Student: The target is a PD(D/E)XK endonuclease domain-containing protein from Natrialbaceae.

Target sequence: MSSGESTNEKGERNEREAANILGRVYGKGNVDKVDAYSNTDPLGFIDVLAAKDPWPVRFVQVKTNRFPPKQQLEYAATADKFDESVCPEVWVRVDREGWRFYEFVGEPGEWHCYLEMDTCDYEATVEAFREAVGFYGGGT

Starting nanobody: QVQLQESGGGLVQAGGSLRLSCAASGNDISDYVTGWYRQAPGKEREFVAGIYARSTVYADSVKGRFTISRDNAKNTVYLQMNSLKPEDTAVYYCAAYDTRIKEDYWGQGTQVTVSS

The two are predicted to dock like this:
Amino acid sequence: MSSGESTNEKGERNEREAANILGRVYGKGNVDKVDAYSNTDPLGFIDVLAAKDPWPVRFVQVKTNRFPPKQQLEYAATADKFDESVCPEVWVRVDREGWRFYEFVGEPGEWHCYLEMDTCDYEATVEAFREAVGFYGGGT
Amino acid sequence: QVQLQESGGGLVQAGGSLRLSCAASGNDISDYVTGWYRQAPGKEREFVAGIYARSTVYADSVKGRFTISRDNAKNTVYLQMNSLKPEDTAVYYCAAYDTRIKEDYWGQGTQVTVSS
């Protein structure tokens, strides 16, 4: 039986987990969650960011269970506005399966899943993400 | 504001083909995420296909049969519908999504009816 957790509570938990995963790789001081009610999120895309000089800033949108085709295209249109200083990503937490990690591919302008977990084990996820991206935020 | 006008709907036999057009005026259609939606009687409106830049996406139910495309010179988005089935019968709507204000602009719809 699920915890009875509301949709908002589950979303917040998944955002915290994403921030924690990023913190394990980038260092906790280099990761920040963006306040949903902040006027500083002009594109409405960023849930968590990670920045570590001299690498590009990683912008992460966190989703729960689904990344529907319409949203994929809408988010692609938003991600396409960033230049090489930013690495936009979408991370999808799928109940009982684990995280799917998507990067934006500017040509043809779509999302590519570069890491798909088959476990919800937090430590396994941290290590898989570390191996997939190394210690710097998303180069070409 | 962008204004959209659909055309190309009609009656077609199962297995047949039809091409819908969505002509835009007021703004360049290439500045929007453009998509096709459909609504069958008694059902919710559902996403069919979308295009932005060179990227396209499709609902699973139409993938492989429908193709969305855009002609910037004509400021028009198309939906080529092949291998049509009775289940494709619906009013088809064109929509343009402005990512900055997160709002859709809608056409009035065009009827597609697929007979068995």
């Amino acid at each position: 039986m699920s915890s009875g957790e509301s949709t908002n509570e589950k979303g917040e938990r998944n955002e915290r987990e994403a921030a924690n995963i990023l913190g394990r790789v980038y260092g906790k001081g280099n990761v920040d969650k963006v306040d949903a009610y902040s006027n500083t999120d002009p594109l409405g895309f960023i849930d968590v960011l990670a920045a570590k000089d001299p690498w590009p800033v990683r912008f992460v949108q966190v989703k729960t269970n689904r990344f529907p085709p319409k949203q994929q295209l809408e988010y692609a249109a938003t991600a396409d506005k960033f230049d090489e200083s930013v690495c936009p990503e979408v991370w999808v937490r799928v109940d009982r399966e684990g995280w799917r990690f998507y990067e934006f591919v500017g040509e043809p302008g779509e999302w590519h899943c570069y890491l798909e977990m088959d476990t919800c084990d937090y430590e396994a996820t941290v290590e898989a993400f570390r191996e997939a991206v190394g210690f710097y935020g998303g180069g070409t | 504001q962008v204004q959209l006008q659909e055309s190309g709907g009609g009656l077609v036999q199962a297995g047949g083909s039809l091409r819908l057009s969505c002509a835009a005026s007021g703004n360049d259609i290439s500045d929007y995420v453009t998509g096709w939606y459909r609504q069958a009687p008694g059902k919710e409106r559902e996403f069919v296909a979308g295009i932005y830049a060179r990227s396209t996406v499709y609902a699973d139910s139409v993938k492989g049969r429908f193709t969305i495309s855009r002609d910037n010179a004509k400021n028009t988005v198309y939906l080529q519908m092949n291998s049509l089935k009775p289940e494709d019968t619906a009013v088809y709507y064109c929509a343009a999504y402005d990512t900055r204000i997160k709002e859709d602009y809608w056409g009035q719809g065009t009827q597609v009816t697929v007979s068995s």

Tutor: Every statement about binding here comes from evaluating predicted structures, so both the contacts and the outcomes are computed, not measured.

Student: With each chain numbered sequentially, the first round is I51P/Y52S in the binder's CDR2. I51 grazes target L73, and Y52 lies against target L73, A77 and D80. What happens?

Tutor: Predicted binding is much weaker, and the binder cannot be placed reliably. Proline may distort the backbone while serine removes a broad contact, but their effects cannot be separated. The starting design remains the baseline, which changes only when a variant improves on it.

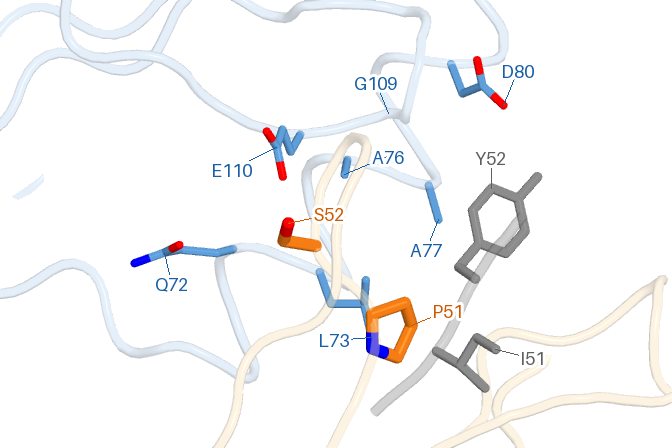
I51P/Y52S is overlaid on the earlier pose near target L73, A77 and D80, with old side chains gray, new ones orange and target residues blue. These views use one predicted model apiece and draw its polar contacts as dashes; the discussion ignores those that don't recur across predictions.

Student: What about T56K? This CDR2 threonine has no consistent target contact.

Tutor: It is expected to hurt. The pose becomes uncertain, and the contacts don't explain why.

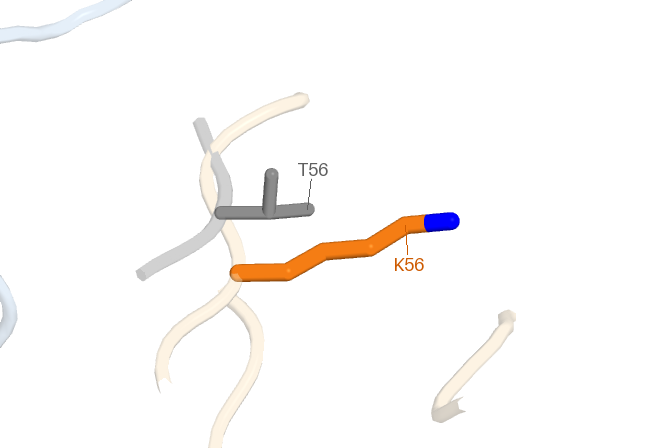
T56K is shown, with no target residue close enough to draw.

Student: And Y58T, where the CDR2 tyrosine just brushes target P69?

Tutor: That is predicted to be neutral. T58 makes no lasting contact, and binder Y52 loses its packing against target L73. The ring at 58 seems dispensable, though the baseline keeps it.

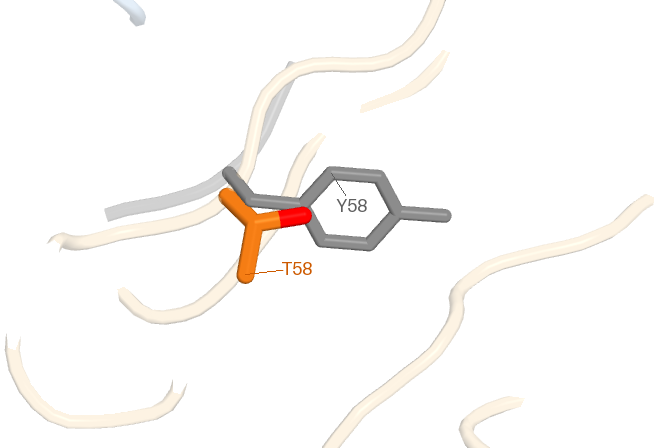
Y58T is shown, with no target residue within drawing range.

Student: Binder S55, in CDR2, hydrogen-bonds to the backbone of target G109. How does S55D fare?

Tutor: Predicted binding is weaker, with no dependable pose. A negative charge may be unwelcome near target E107 and E110.

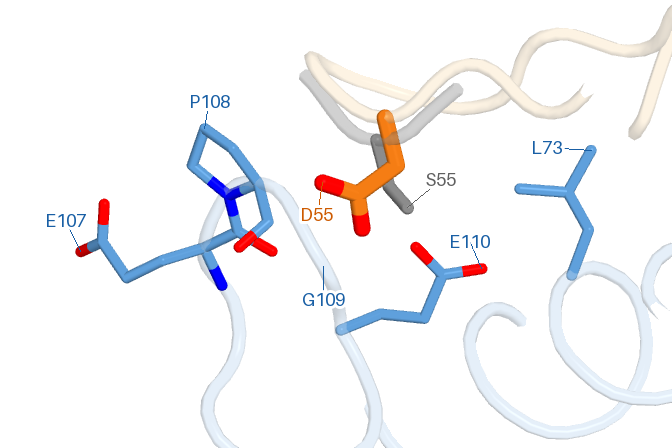
S55D appears with target E107, G109 and E110.

Student: S55L/K102V changes that serine together with a CDR3 lysine that grazes target L43 and G44. What follows?

Tutor: The pair is predicted to be deleterious, and its placement is unclear. Leucine may give up the hydrogen bond without compensation, but losing the lysine could also be responsible.

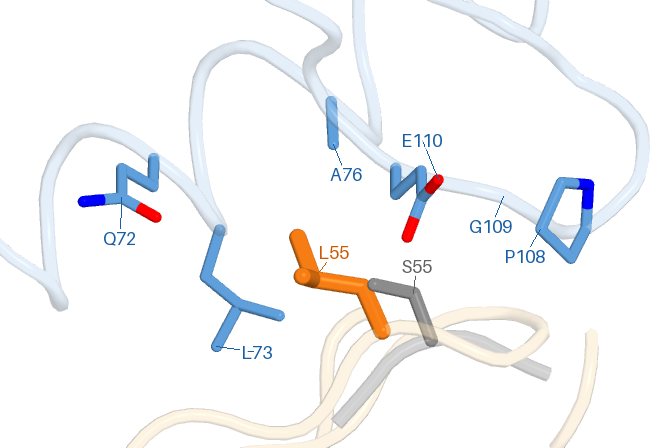
S55L appears with target L73, A76 and G109.

Student: What does A53M do, at a CDR2 position with no regular contact?

Tutor: Predicted binding is essentially unchanged, so the baseline keeps alanine. Methionine only skims target D80, G106 and P108, probably burying too little surface to matter.

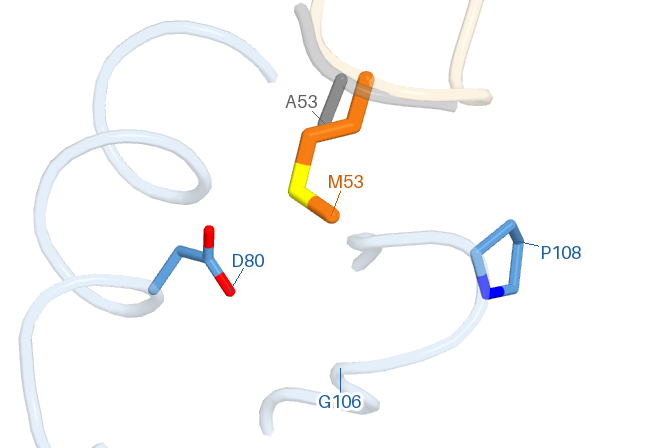
A53M is drawn with target D80, G106 and P108.

Student: How about G50L/S55G? G50 in CDR2 lightly touches target L73, and S55 has its bond to target G109.

Tutor: This is expected to hurt badly. No clear pose emerges. Leucine might crowd the target helix, and glycine removes the bonding hydroxyl, but neither substitution is tested alone.

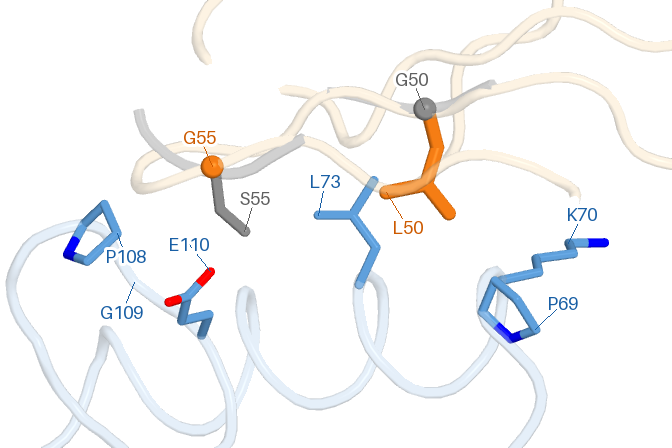
G50L/S55G is overlaid on the earlier pose near target K70, L73 and G109.

Student: In CDR2, R54 forms a salt bridge with target E107, while Y97 in CDR3 rests on target E74. What comes of R54K/Y97L?

Tutor: Weaker predicted binding, with an unsettled pose. Lysine keeps the charge but changes the bonding geometry, and leucine lacks the aromatic face. Either could matter.

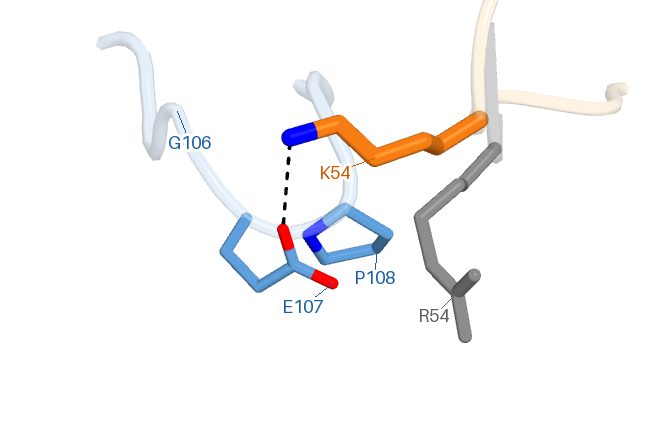
R54K is drawn with target G106, E107 and P108.

Student: And K102G alone, given that lysine's faint contact with target L43 and G44?

Tutor: It is predicted to be deleterious, leaving the binder's position uncertain. So slight a contact hardly explains that, though glycine might loosen CDR3.

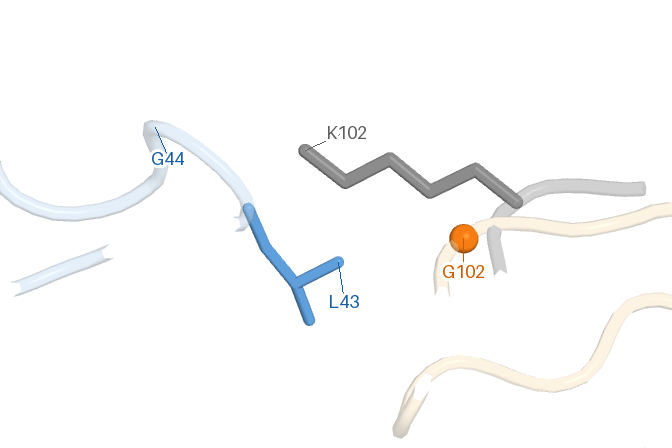
K102G appears with target L43 and G44.

Student: Y52T/Y58V replaces the tyrosine lying on target L73, A77 and D80, and the one brushing target P69. What is the result?

Tutor: Predicted binding is weaker. T52 still meets L73 and A77 and hydrogen-bonds to D80, but the pose shifts. Binder R54 and S55 trade their bonds to target E107 and G109 for contacts with D80. Binder F47 gains target L73, while binder V57 leaves target P69. Since Y58T is tolerated, the smaller residue at 52 is the likelier cause, though this round doesn't isolate it.

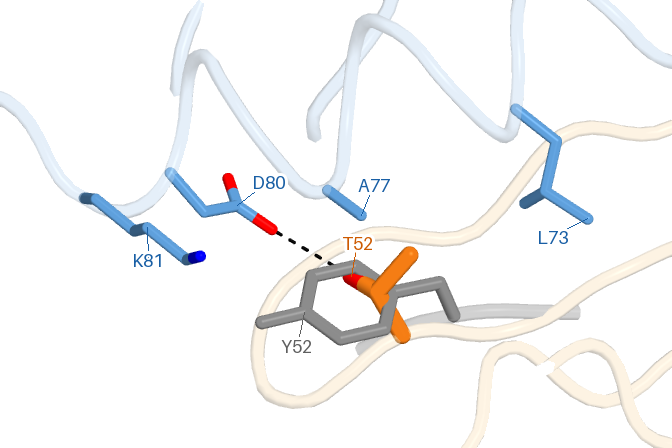
Y52T is shown with target L73, A77, D80 and K81.

Student: What about I51V/S55Y? I51 grazes target L73, and S55 bonds to the backbone of target G109.

Tutor: This pair is expected to help, and it becomes the baseline. V51 still only grazes L73, but Y55 lies against target A76, A77, D80, F104 and G109 and hydrogen-bonds to D80. Tyrosine probably drives the gain, since it can cover a largely nonpolar patch and bond at its edge, although valine may contribute.

The pose also shifts. In CDR3, Y97 now meets target K70, T99 meets target E74, and K102 forms a salt bridge with E74. Binder Y37 and F47 lose their packing against K70, as binder Y52 does against D80.

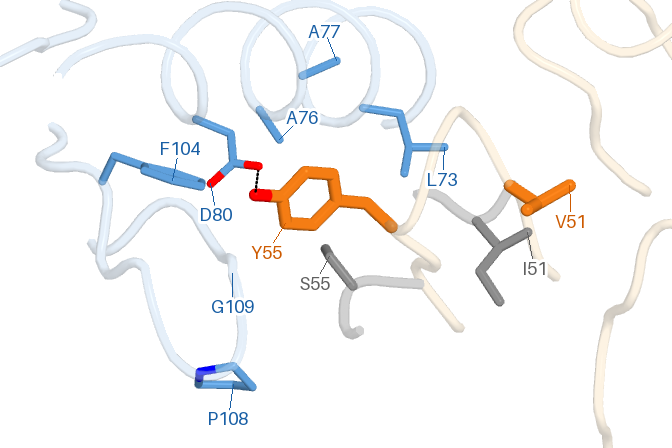
I51V/S55Y is shown with target L73, A76, A77, D80, F104 and G109.

Student: With binder K102 paired to target E74, what does K102R do?

Tutor: Predicted binding is far weaker, and no trustworthy pose remains. The charge is preserved, so perhaps arginine's bulkier, flat tip fits poorly. The contacts don't account for so large a loss.

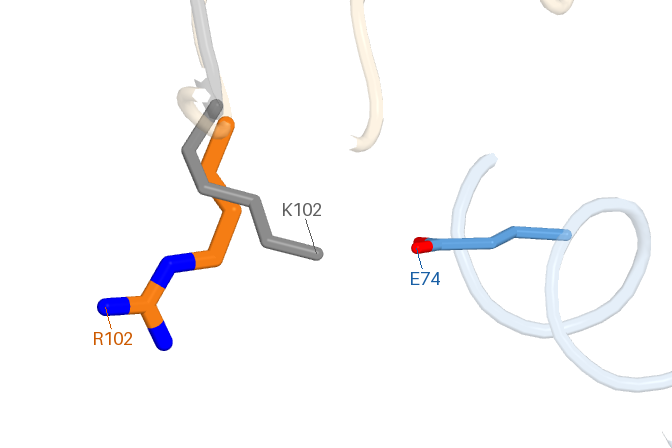
K102R is overlaid on the earlier pose beside target E74.

Student: V57 in CDR2 sits against target L73. How does V57L fare?

Tutor: It is predicted to be beneficial and joins the baseline. L57 reaches target P69 and Q72 as well as L73, so the longer nonpolar side chain probably covers the helix surface more fully.

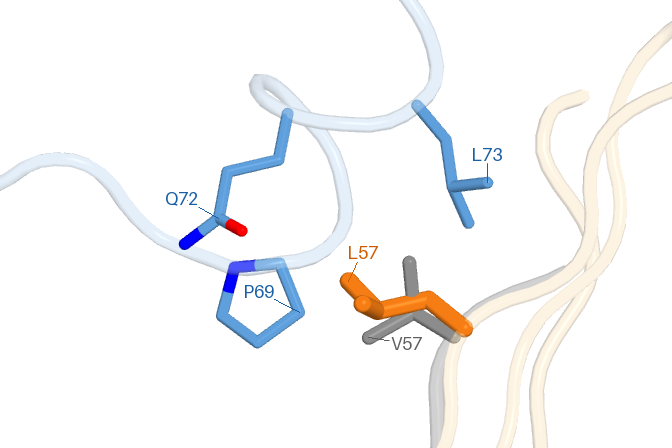
V57L appears with target P69, Q72 and L73.

Student: And V51I/L57V? V51 skims target L73, while L57 covers target P69, Q72 and L73.

Tutor: Restoring those residues is expected to hurt. I51 makes the same faint contact, but V57 reaches only L73. Together with the previous round, that points to the loss of leucine's reach.

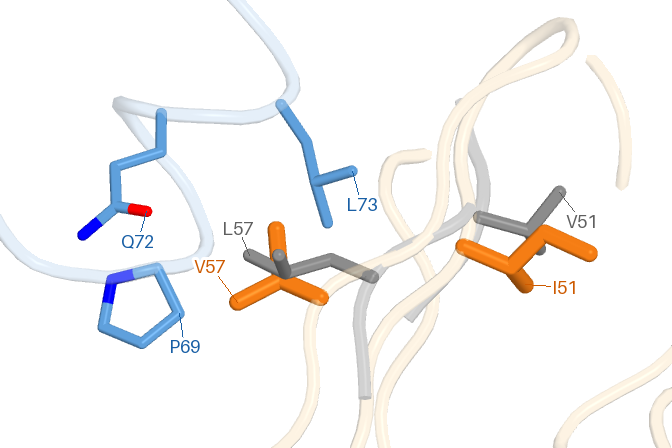
V51I/L57V is drawn with target P69, Q72 and L73.

Student: L57F/Y97L changes that same leucine and the CDR3 tyrosine resting on target K70. What happens?

Tutor: The combination is predicted to be strongly deleterious, with no reliable placement. Phenylalanine may be too bulky at 57. However, Y97L also appears in an earlier unfavorable pair, so either substitution could be responsible.

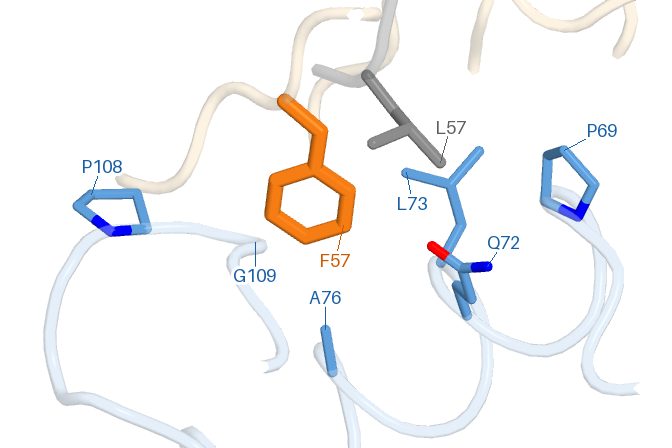
L57F is shown with target P69, Q72, L73 and A76.

Student: Binder Y55 contacts target A76, A77, F104 and G109 and bonds to D80. What about Y55K?

Tutor: Predicted binding is much weaker, and the pose is unresolved. Lysine could in principle pair with nearby acidic residues, but a flexible charged chain apparently cannot replace the ring's broad packing.

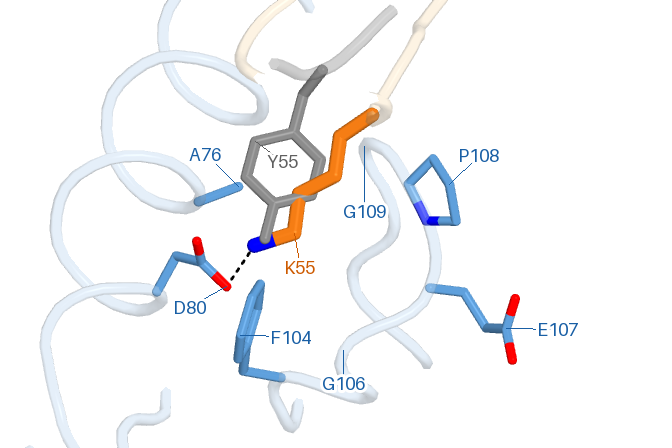
Y55K appears with target A76, D80, F104, E107 and G109.

Student: Which design comes out best overall?

Tutor: The one carrying I51V/S55Y/V57L. Its predicted binding is far stronger than the starting design's, and its interface is modelled with confidence.

Final sequence: QVQLQESGGGLVQAGGSLRLSCAASGNDISDYVTGWYRQAPGKEREFVAGVYARYTLYADSVKGRFTISRDNAKNTVYLQMNSLKPEDTAVYYCAAYDTRIKEDYWGQGTQVTVSS

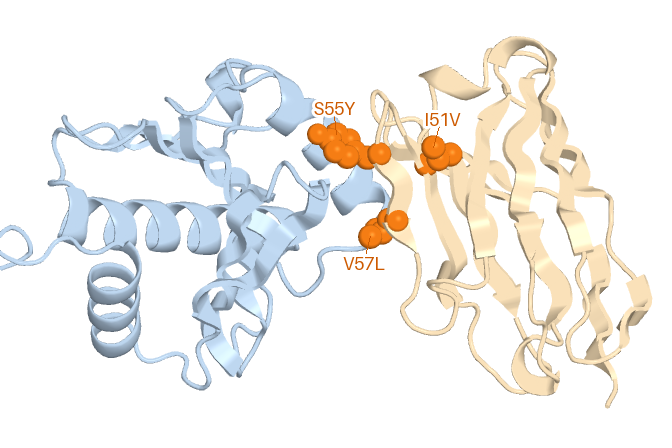
The whole final complex shows the target in pale blue and the binder in pale orange, with I51V/S55Y/V57L as orange spheres.

Student: What does this target want from a binder?

Tutor: The predictions favor covering the target's helical surface from P69 to D80, largely with CDR2. That means tyrosine at binder 55, to cover target A76, A77 and F104 and bond to D80, and leucine at binder 57, to span target P69, Q72 and L73. Binder Y52 adds aromatic packing against target L73, E74 and A77, supported by binder V33 and F47 along the same surface.

Charged pairs complete the modelled interface: binder R54 with target D80, binder K102 with target E74, and binder D104 with target K70. Binder Y97 also rests on K70, and binder T99 on E74.

The predictions argue against aspartate or lysine at binder 55, lysine at 56, and replacing K102, even with arginine. Leucine at 50, proline at 51, small residues at 52, phenylalanine at 57 and leucine at 97 also look unfavorable, though only from paired substitutions. Positions 53 and 58 appear more tolerant, with no predicted gain from the substitutions tried.